We start with two sequences.

The target, a polyketide cyclase from Floricoccus (possibly one domain of a longer protein): MEKLFENKTVISADIDEVKNILASSNISQWAYDISGSTECGDDLLELKRPKKTFNGREILNITDGGNEVFYDIKGDKLDYKIKFELTSIGNSTLINEIFYVESRKSFMIILKIMKPIIKKEFMKNLNTLAYILDT

The starting binder, a minibinder of 80 residues: QKLPKFKSKEEVLEAAQEVLDKYGDKEIDDDDLDPERLNFIAYILRGQPNAGAAIRFVNAFFSGDKEEFRRAVEEFAAAQ

A model of the two together, with the target as the first chain:
Amino acid sequence: MEKLFENKTVISADIDEVKNILASSNISQWAYDISGSTECGDDLLELKRPKKTFNGREILNITDGGNEVFYDIKGDKLDYKIKFELTSIGNSTLINEIFYVESRKSFMIILKIMKPIIKKEFMKNLNTLAYILDT
Amino acid sequence: QKLPKFKSKEEVLEAAQEVLDKYGDKEIDDDDLDPERLNFIAYILRGQPNAGAAIRFVNAFFSGDKEEFRRAVEEFAAAQ
Repeated sequence: MEKLFENKTVISADIDEVKNILASSNISQWAYDISGSTECGDDLLELKRPKKTFNGREILNITDGGNEVFYDIKGDKLDYKIKFELTSIGNSTLINEIFYVESRKSFMIILKIMKPIIKKEFMKNLNTLAYILDT
Repeated sequence: QKLPKFKSKEEVLEAAQEVLDKYGDKEIDDDDLDPERLNFIAYILRGQPNAGAAIRFVNAFFSGDKEEFRRAVEEFAAAQ
């Protein structure tokens, strides 16, 4: 796995509230490019997108580890991971979102070119999460 | 890697047709890409006007959507 980018934001919400929504199966609530999810095994979710992509069937595993939440996504062409590091700051929570990808050849080169675009799209999702939780 | 040399509009469209001829309607496995075609795809991708266009182009290419690929390249060439 190679780190592709990091995003950071502060959410006006308690760390447990942030952790609960990230660990929930309702990813489409805040990720605009996910239209739904379906249980397909123990702690496994099949992700649905509004349009089919080259990565085909994507299976998500969510792991909750203290002040961290991990998404492990396995697809037809590309496997990727997202680590959410949570830090309590007063009445707010700092989120550090770290995106990791594994690809051997042309996909990795394409992903590095796409990096600014991918980073911005994930930041949009993170901002939606912040909006939903902001009190 | 290095980007292709500066190309005319006609050379861009000609290179796109060569890609379509090789890959056609088939999904492309990672092992099927050669460096020249990868550099061409990277060139077109860097010239996309927005994130949506770039994402659609990448999906079209790797999924073998010939019509969408051609449309994206033609739009790119017209904007140059």

The site on the target is mostly one helix, running from K105 to E121. Along it lies a greasy stripe: F107, I109, I110, I113, M114, I117 and I118. Polar and charged groups surround the stripe: S106, K120 and E121 on the helix, and K51, K52, T53, K77 and R104 in nearby loops, where F54 adds one more greasy surface. The binder answers with its helices 2 and 3. L38, L45, A54, V58 and F62 cover the stripe, N59 reaches the loop at T53 and F54, and D30, in a binder loop, holds S106. Structures and binding changes alike are computed here; nothing has been measured in a lab.

The first variant carries one replacement, A77->L, in the binder's helix 4. A77 has no steady contact with the target. The variant is expected to be a stronger binder, so L77 joins the baseline. L77 doesn't touch the target either; the only new contact is binder D30 against target S106. The larger greasy side chain may help the binder hold its own shape, but the contacts can't confirm that.

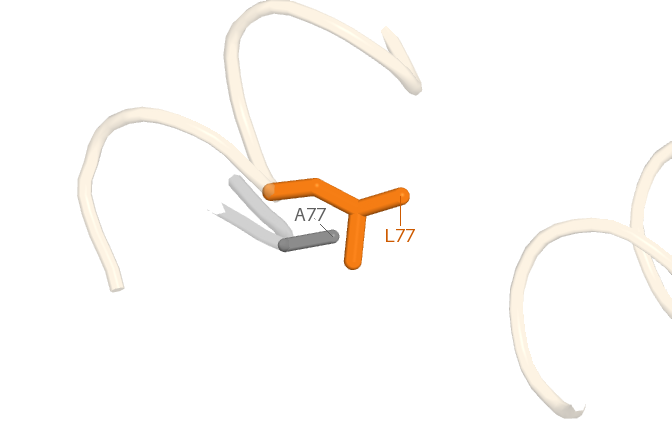
A77->L, old side chain gray and new one orange, with no target residue close enough to be drawn. Dashes in these pictures mark polar contacts in a single prediction; only those that persist from model to model count as bonds in the text.

Next, three replacements together: E27->P, A51->L and G52->Q. E27, in a loop, forms a salt bridge with target K77. A51, on helix 3, packs against I117 and E121, and its neighbor G52 touches nothing. Predicted affinity rises, and all three are carried forward. P27 gives up the salt bridge, while L51 keeps both of its partners. Q52 now lies along K51, and its side chain hydrogen-bonds to the backbone of K52. I55 also gains T53 and F54. A polar side chain plausibly suits that lysine-rich loop, though the three changes can't be separated.

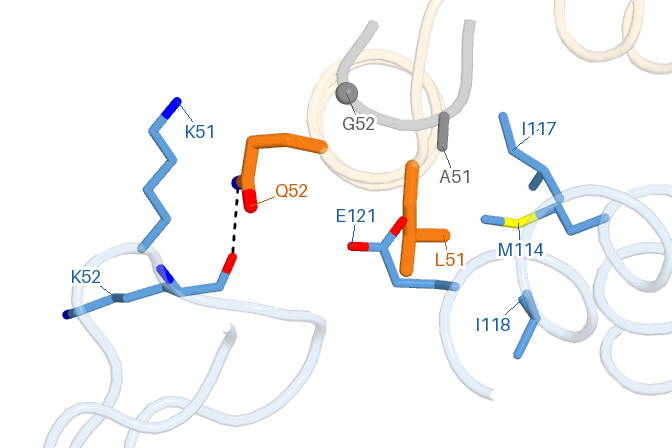
A51->L and G52->Q beside target residues K51, K52, M114, I117, I118 and E121.

Now a single replacement, Q48->M, in the loop between helices 2 and 3. Q48 only grazes target I117. Predicted affinity stays about where it was, and the baseline keeps Q48. M48 grazes I117 just as lightly, so swapping a polar side chain for a greasy one changes little at this edge.

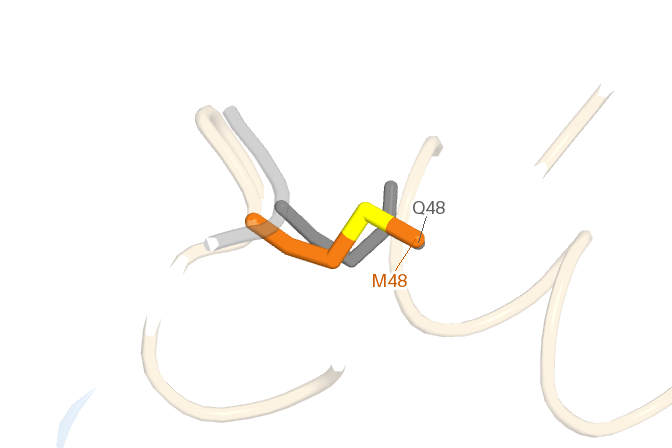
Q48->M, with no target residue close enough to be drawn.

The next variant pairs D31->G with I55->A. D31 forms a salt bridge with target R104, and I55 packs on T53 and F54. This variant is predicted to bind more weakly, and the baseline stands. G31 has no side chain to offer R104, and A55 keeps only a light touch on M114. Lost charge and lost greasy surface could each contribute; the pair doesn't tell us which matters more.

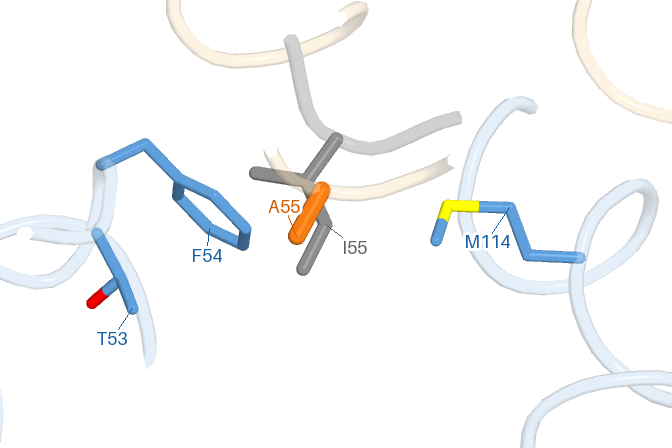
I55->A beside target residues T53, F54 and M114.

Four replacements come next: Y23->P, L33->V, Q48->M again, and P49->N. Y23 and P49 have no steady contact, L33 lightly touches S106 and I110, and Q48 grazes I117. Together they are predicted to improve binding, and all four enter the baseline. V33 now packs on S106 and hydrogen-bonds to it through its own backbone. N49 comes near I117 and K120, while P23 touches nothing. The firmer hold on S106 is a plausible contributor. Q48->M made little difference by itself, but the other three are not isolated.

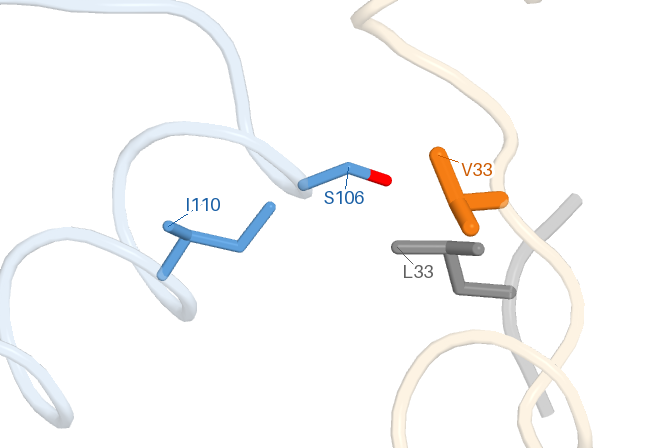
L33->V beside target residues S106 and I110.

Two greasy positions change in the next variant: L38->I on helix 2 and L51->F on helix 3. L38 packs on I110; L51 packs on I117 and E121. The variant is expected to be a much weaker binder, and neither replacement is kept. Yet I38 and F51 hold the same partners as before. Around them, Q52 loses K51, and I55 shifts from T53 and F54 to M114. The new shapes may fit less well, even though greasiness is preserved.

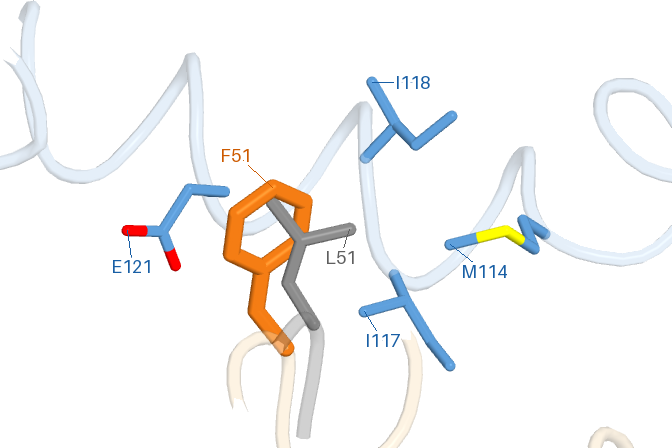
L51->F beside target residues M114, I117, I118 and E121.

Here the replacements are R46->S, A54->L and N59->S. R46 sits lightly near I113, and A54 near M114 and I117. N59 packs on F54, and its side chain hydrogen-bonds to the backbone of T53. Predicted affinity falls sharply, and the baseline is unchanged. The model no longer settles on a clear placement for the binder, so there are no new contacts to read. L54 may be too bulky where A54 sits close to the helix, and S59 is shorter than N59, but neither effect is isolated.

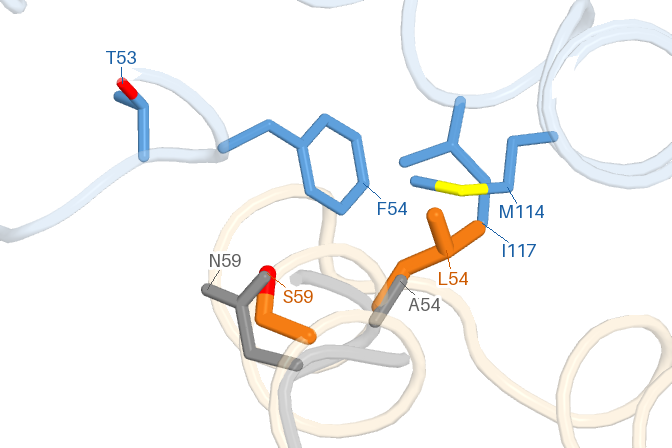
N59->S and A54->L, laid onto the earlier design's pose, beside target residues T53, F54, M114 and I117.

Now Q1->M, at the binder's first residue, with E18->K on helix 1. Neither original residue has a steady contact with the target. The pair is predicted to bind more tightly, and both join the baseline. M1 now packs on I113, a sensible match of greasy with greasy. K18 still touches nothing, so its share remains unknown.

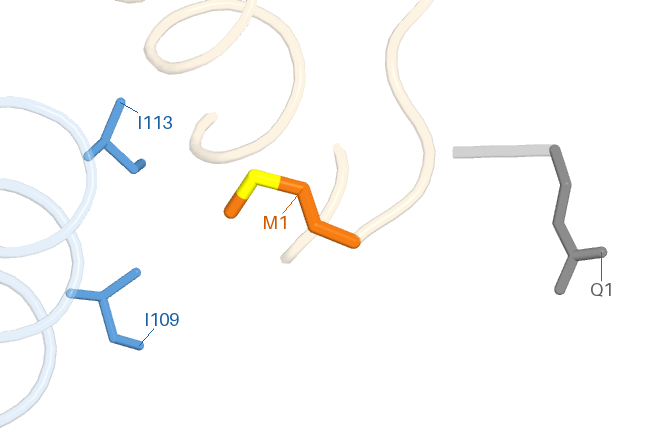
Q1->M beside target residues I109 and I113, with the old binder laid onto the new pose.

The next variant makes four replacements: D31->Q, I41->Q, N49->E and Q52->Y. In the baseline, D31 pairs with R104, I41 packs on I110, and Q52 packs on K51. The backbone at N49 hydrogen-bonds to K120. Binding is predicted to be badly impaired, and nothing is carried forward. Again the model finds no clear placement. Putting polar Q41 against greasy I110 is one likely cost, but four changes at once leave the blame shared.

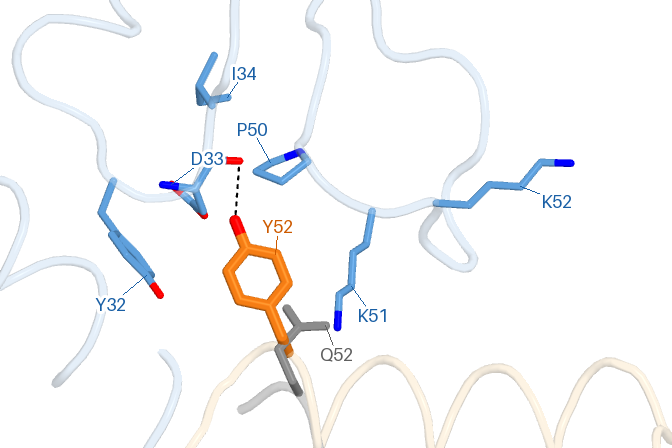
Q52->Y beside target residues Y32, D33, I34, P50, K51 and K52.

Another set of four: D31->E, L38->F, A42->T and N49->D. D31 pairs with R104, L38 packs on I109 and I110, A42 packs on I113, and N49 has its backbone bond to K120. This one, too, is expected to be a far weaker binder, and the baseline holds. E31 keeps the salt bridge, and F38 and T42 keep their partners. D49, however, loses the bond to K120, and M1 comes away from I113. The larger F38 may crowd its neighbors, though the surviving contacts don't account for so large a fall.

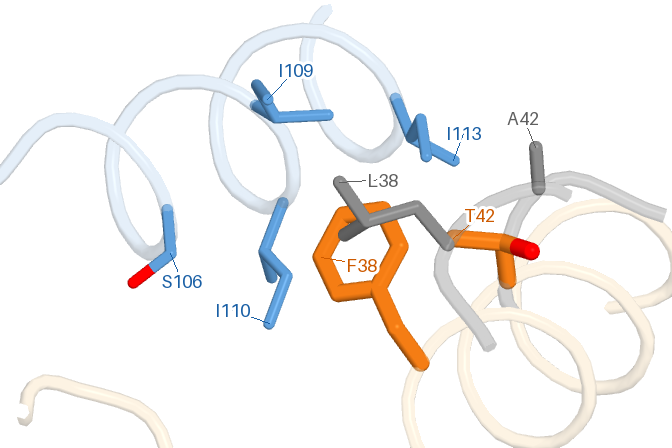
L38->F and A42->T beside target residues S106, I109, I110 and I113.

A single replacement follows: R37->E, on helix 2. R37 has no steady contact with the target. Even so, predicted affinity drops steeply, and R37 stays. E37 touches nothing either, and D31 even gains a backbone bond to S106. A negative charge might look welcome beside such a basic target, so this is a useful caution. The charge reversal may disturb the binder itself, but the contacts don't show how.

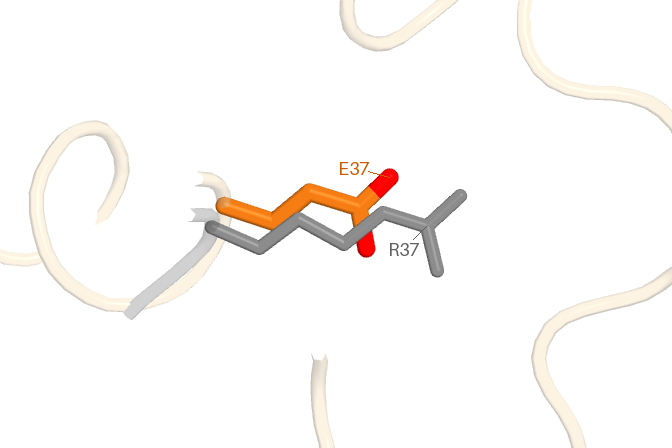
R37->E, with no target residue close enough to be drawn.

Back to the loop, with M48->Y. M48 grazes I117. The variant is predicted to bind more weakly, and M48 is retained. Y48 touches I117 just as lightly. Its bulkier ring, with a polar hydroxyl, may sit less comfortably there than M or the original Q.

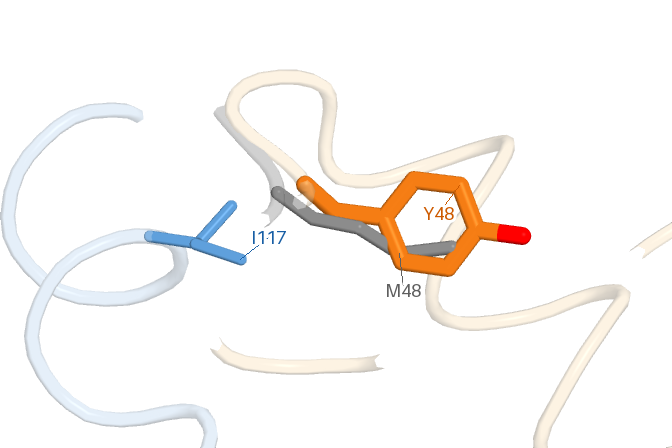
M48->Y beside target residue I117.

The next variant combines Y43->H on helix 2 with A53->G on helix 3. Neither Y43 nor A53 contacts the target. The pair is predicted to impair binding, and the baseline is kept. H43 and G53 make no contact either, but M1 loses I113. G is more flexible than A and may loosen helix 3, though that remains a guess.

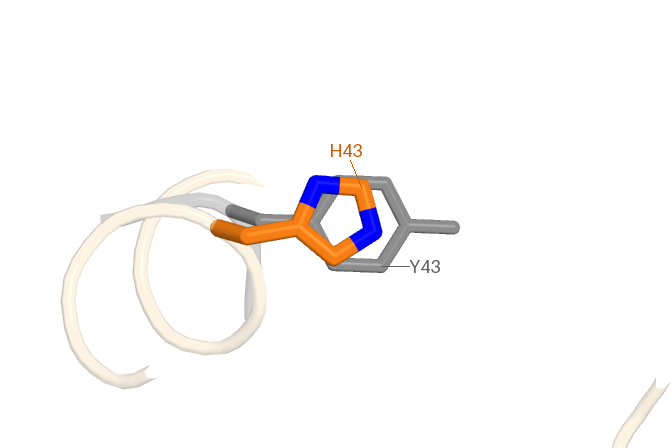
Y43->H, with no target residue close enough to be drawn.

Now V33->Q, alone. V33 packs on S106 and bonds to it through its backbone. Predicted affinity falls, and V33 stays. Q33 only brushes S106, and the backbone bond is gone. The longer, polar side chain seems to suit this spot less well than compact V.

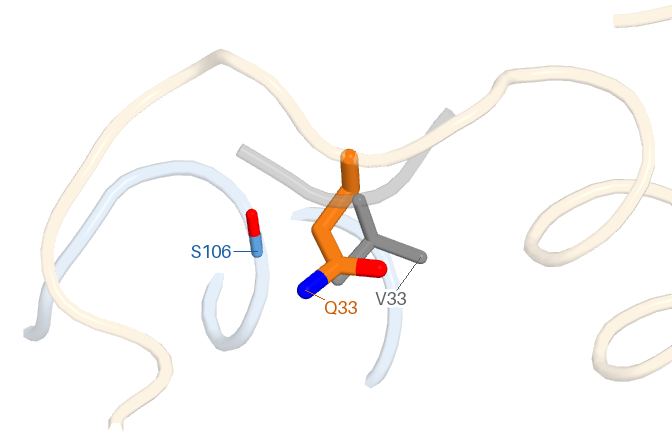
V33->Q beside target residue S106.

F6->Y adds one hydroxyl in a loop near the start of the binder, where F6 has no target contact. Predicted affinity is essentially unchanged, and F6 remains in the baseline. Y6 touches nothing, and D30 picks up a salt bridge with R104. That extra pairing brings no visible gain.

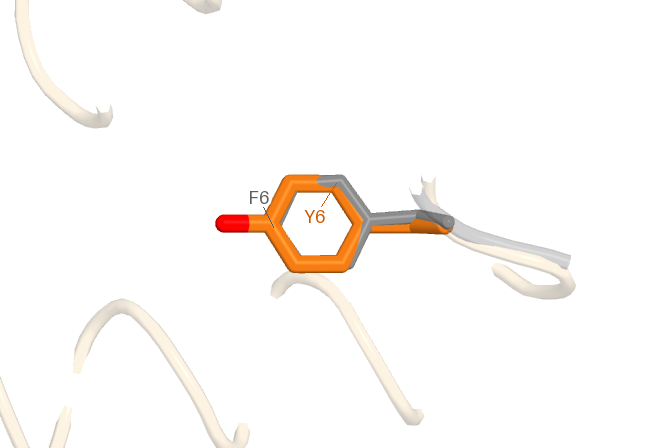
F6->Y, with no target residue close enough to be drawn.

D31->K reverses a charge directly at the interface, where D31 packs on R104 and forms a salt bridge with it. The outcome is close to level with the baseline, which keeps D31. K31 drops R104, as like charges should. In exchange, the backbone of I28 bonds to R104, and F62 packs on S106. D30 now holds S106 through its side chain instead of its backbone. These gains may offset the lost salt bridge.

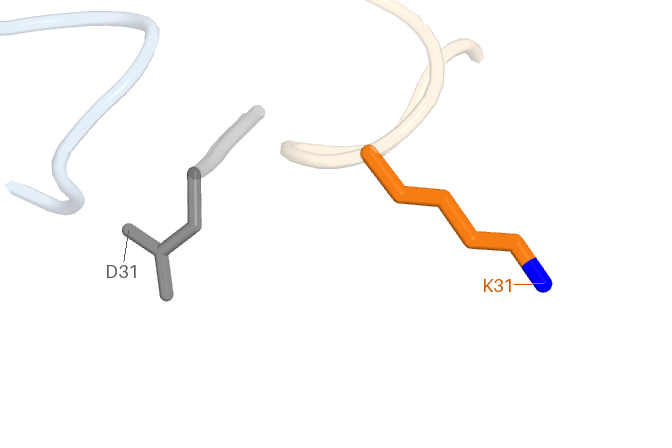
D31->K, with the old binder laid onto the new pose and no target residue close enough to be drawn.

Next come N49->G and A72->L. N49 has its backbone bond to K120; A72, on helix 4, touches nothing. The variant is expected to be a much weaker binder, and neither change is kept. G49 loses K120, and L72 has no target contact. Losing that bond may hurt, but L72 could equally be disturbing the binder's own packing.

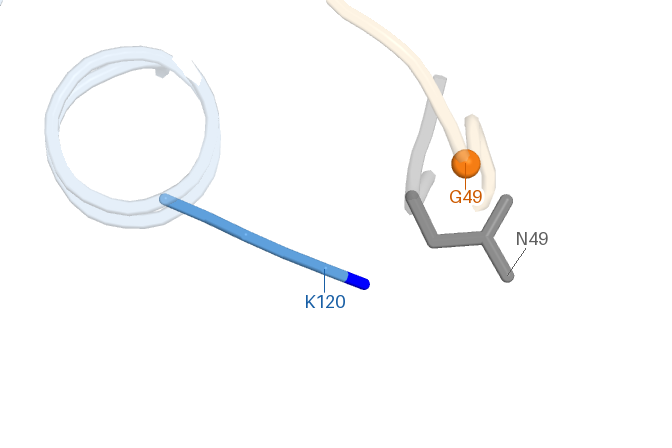
N49->G beside target residue K120.

This variant joins F6->Y, R37->E and A72->L, three positions with no steady target contact. Predicted affinity again falls a long way, and the baseline stays put. None of the new residues reaches the target. F6->Y is neutral alone and R37->E is very costly alone, so R37->E probably carries much of the loss; L72's part is unresolved.

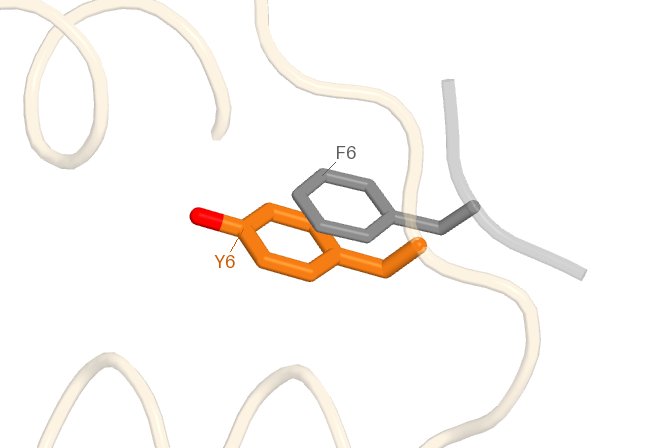
F6->Y, with no target residue close enough to be drawn.

That closes the series. The best design combines A77->L; E27->P, A51->L and G52->Q; Y23->P, L33->V, Q48->M and P49->N; and Q1->M with E18->K. It is predicted to bind far more tightly than the start.

The final binder: MKLPKFKSKEEVLEAAQKVLDKPGDKPIDDDDVDPERLNFIAYILRGMNNLQAAIRFVNAFFSGDKEEFRRAVEEFLAAQ

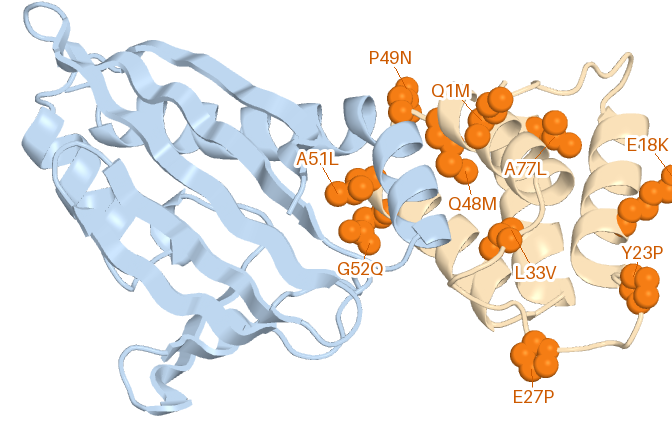
The whole final complex, target pale blue and binder pale orange, with the side chains that differ from the start as orange spheres.

So what does this target want from a binder? Above all, the predictions favor a greasy face against the helix stripe. L38, I41, L45, L51, V58 and F62 provide it, with A42 and M1 against I113. Shape seems to matter as well as greasiness: the variants that put I or F at 38, or F at 51, fall far, though always in company.

At the edges, the needs are more specific. Position 33 favors a compact greasy V beside S106 over polar Q, and that comparison is clean. Near the target's loop, I55 covers T53 and F54, N59 packs on F54, and polar Q52 lies along K51. At 49, N keeps a backbone bond to K120; G, D and E all appear in much weaker variants, but never alone. Position 48 accepts Q or M, but not Y.

Charge needs care. D30 pairs with K77 and D31 with R104 in the final model, yet D31->K costs almost nothing, so the second pairing looks dispensable. Adding acid simply because the target is basic is not a safe rule, as R37->E shows. What to avoid, then, is polar groups facing the stripe, untested bulk in close-packed spots, and the assumption that a residue far from the target is free to change.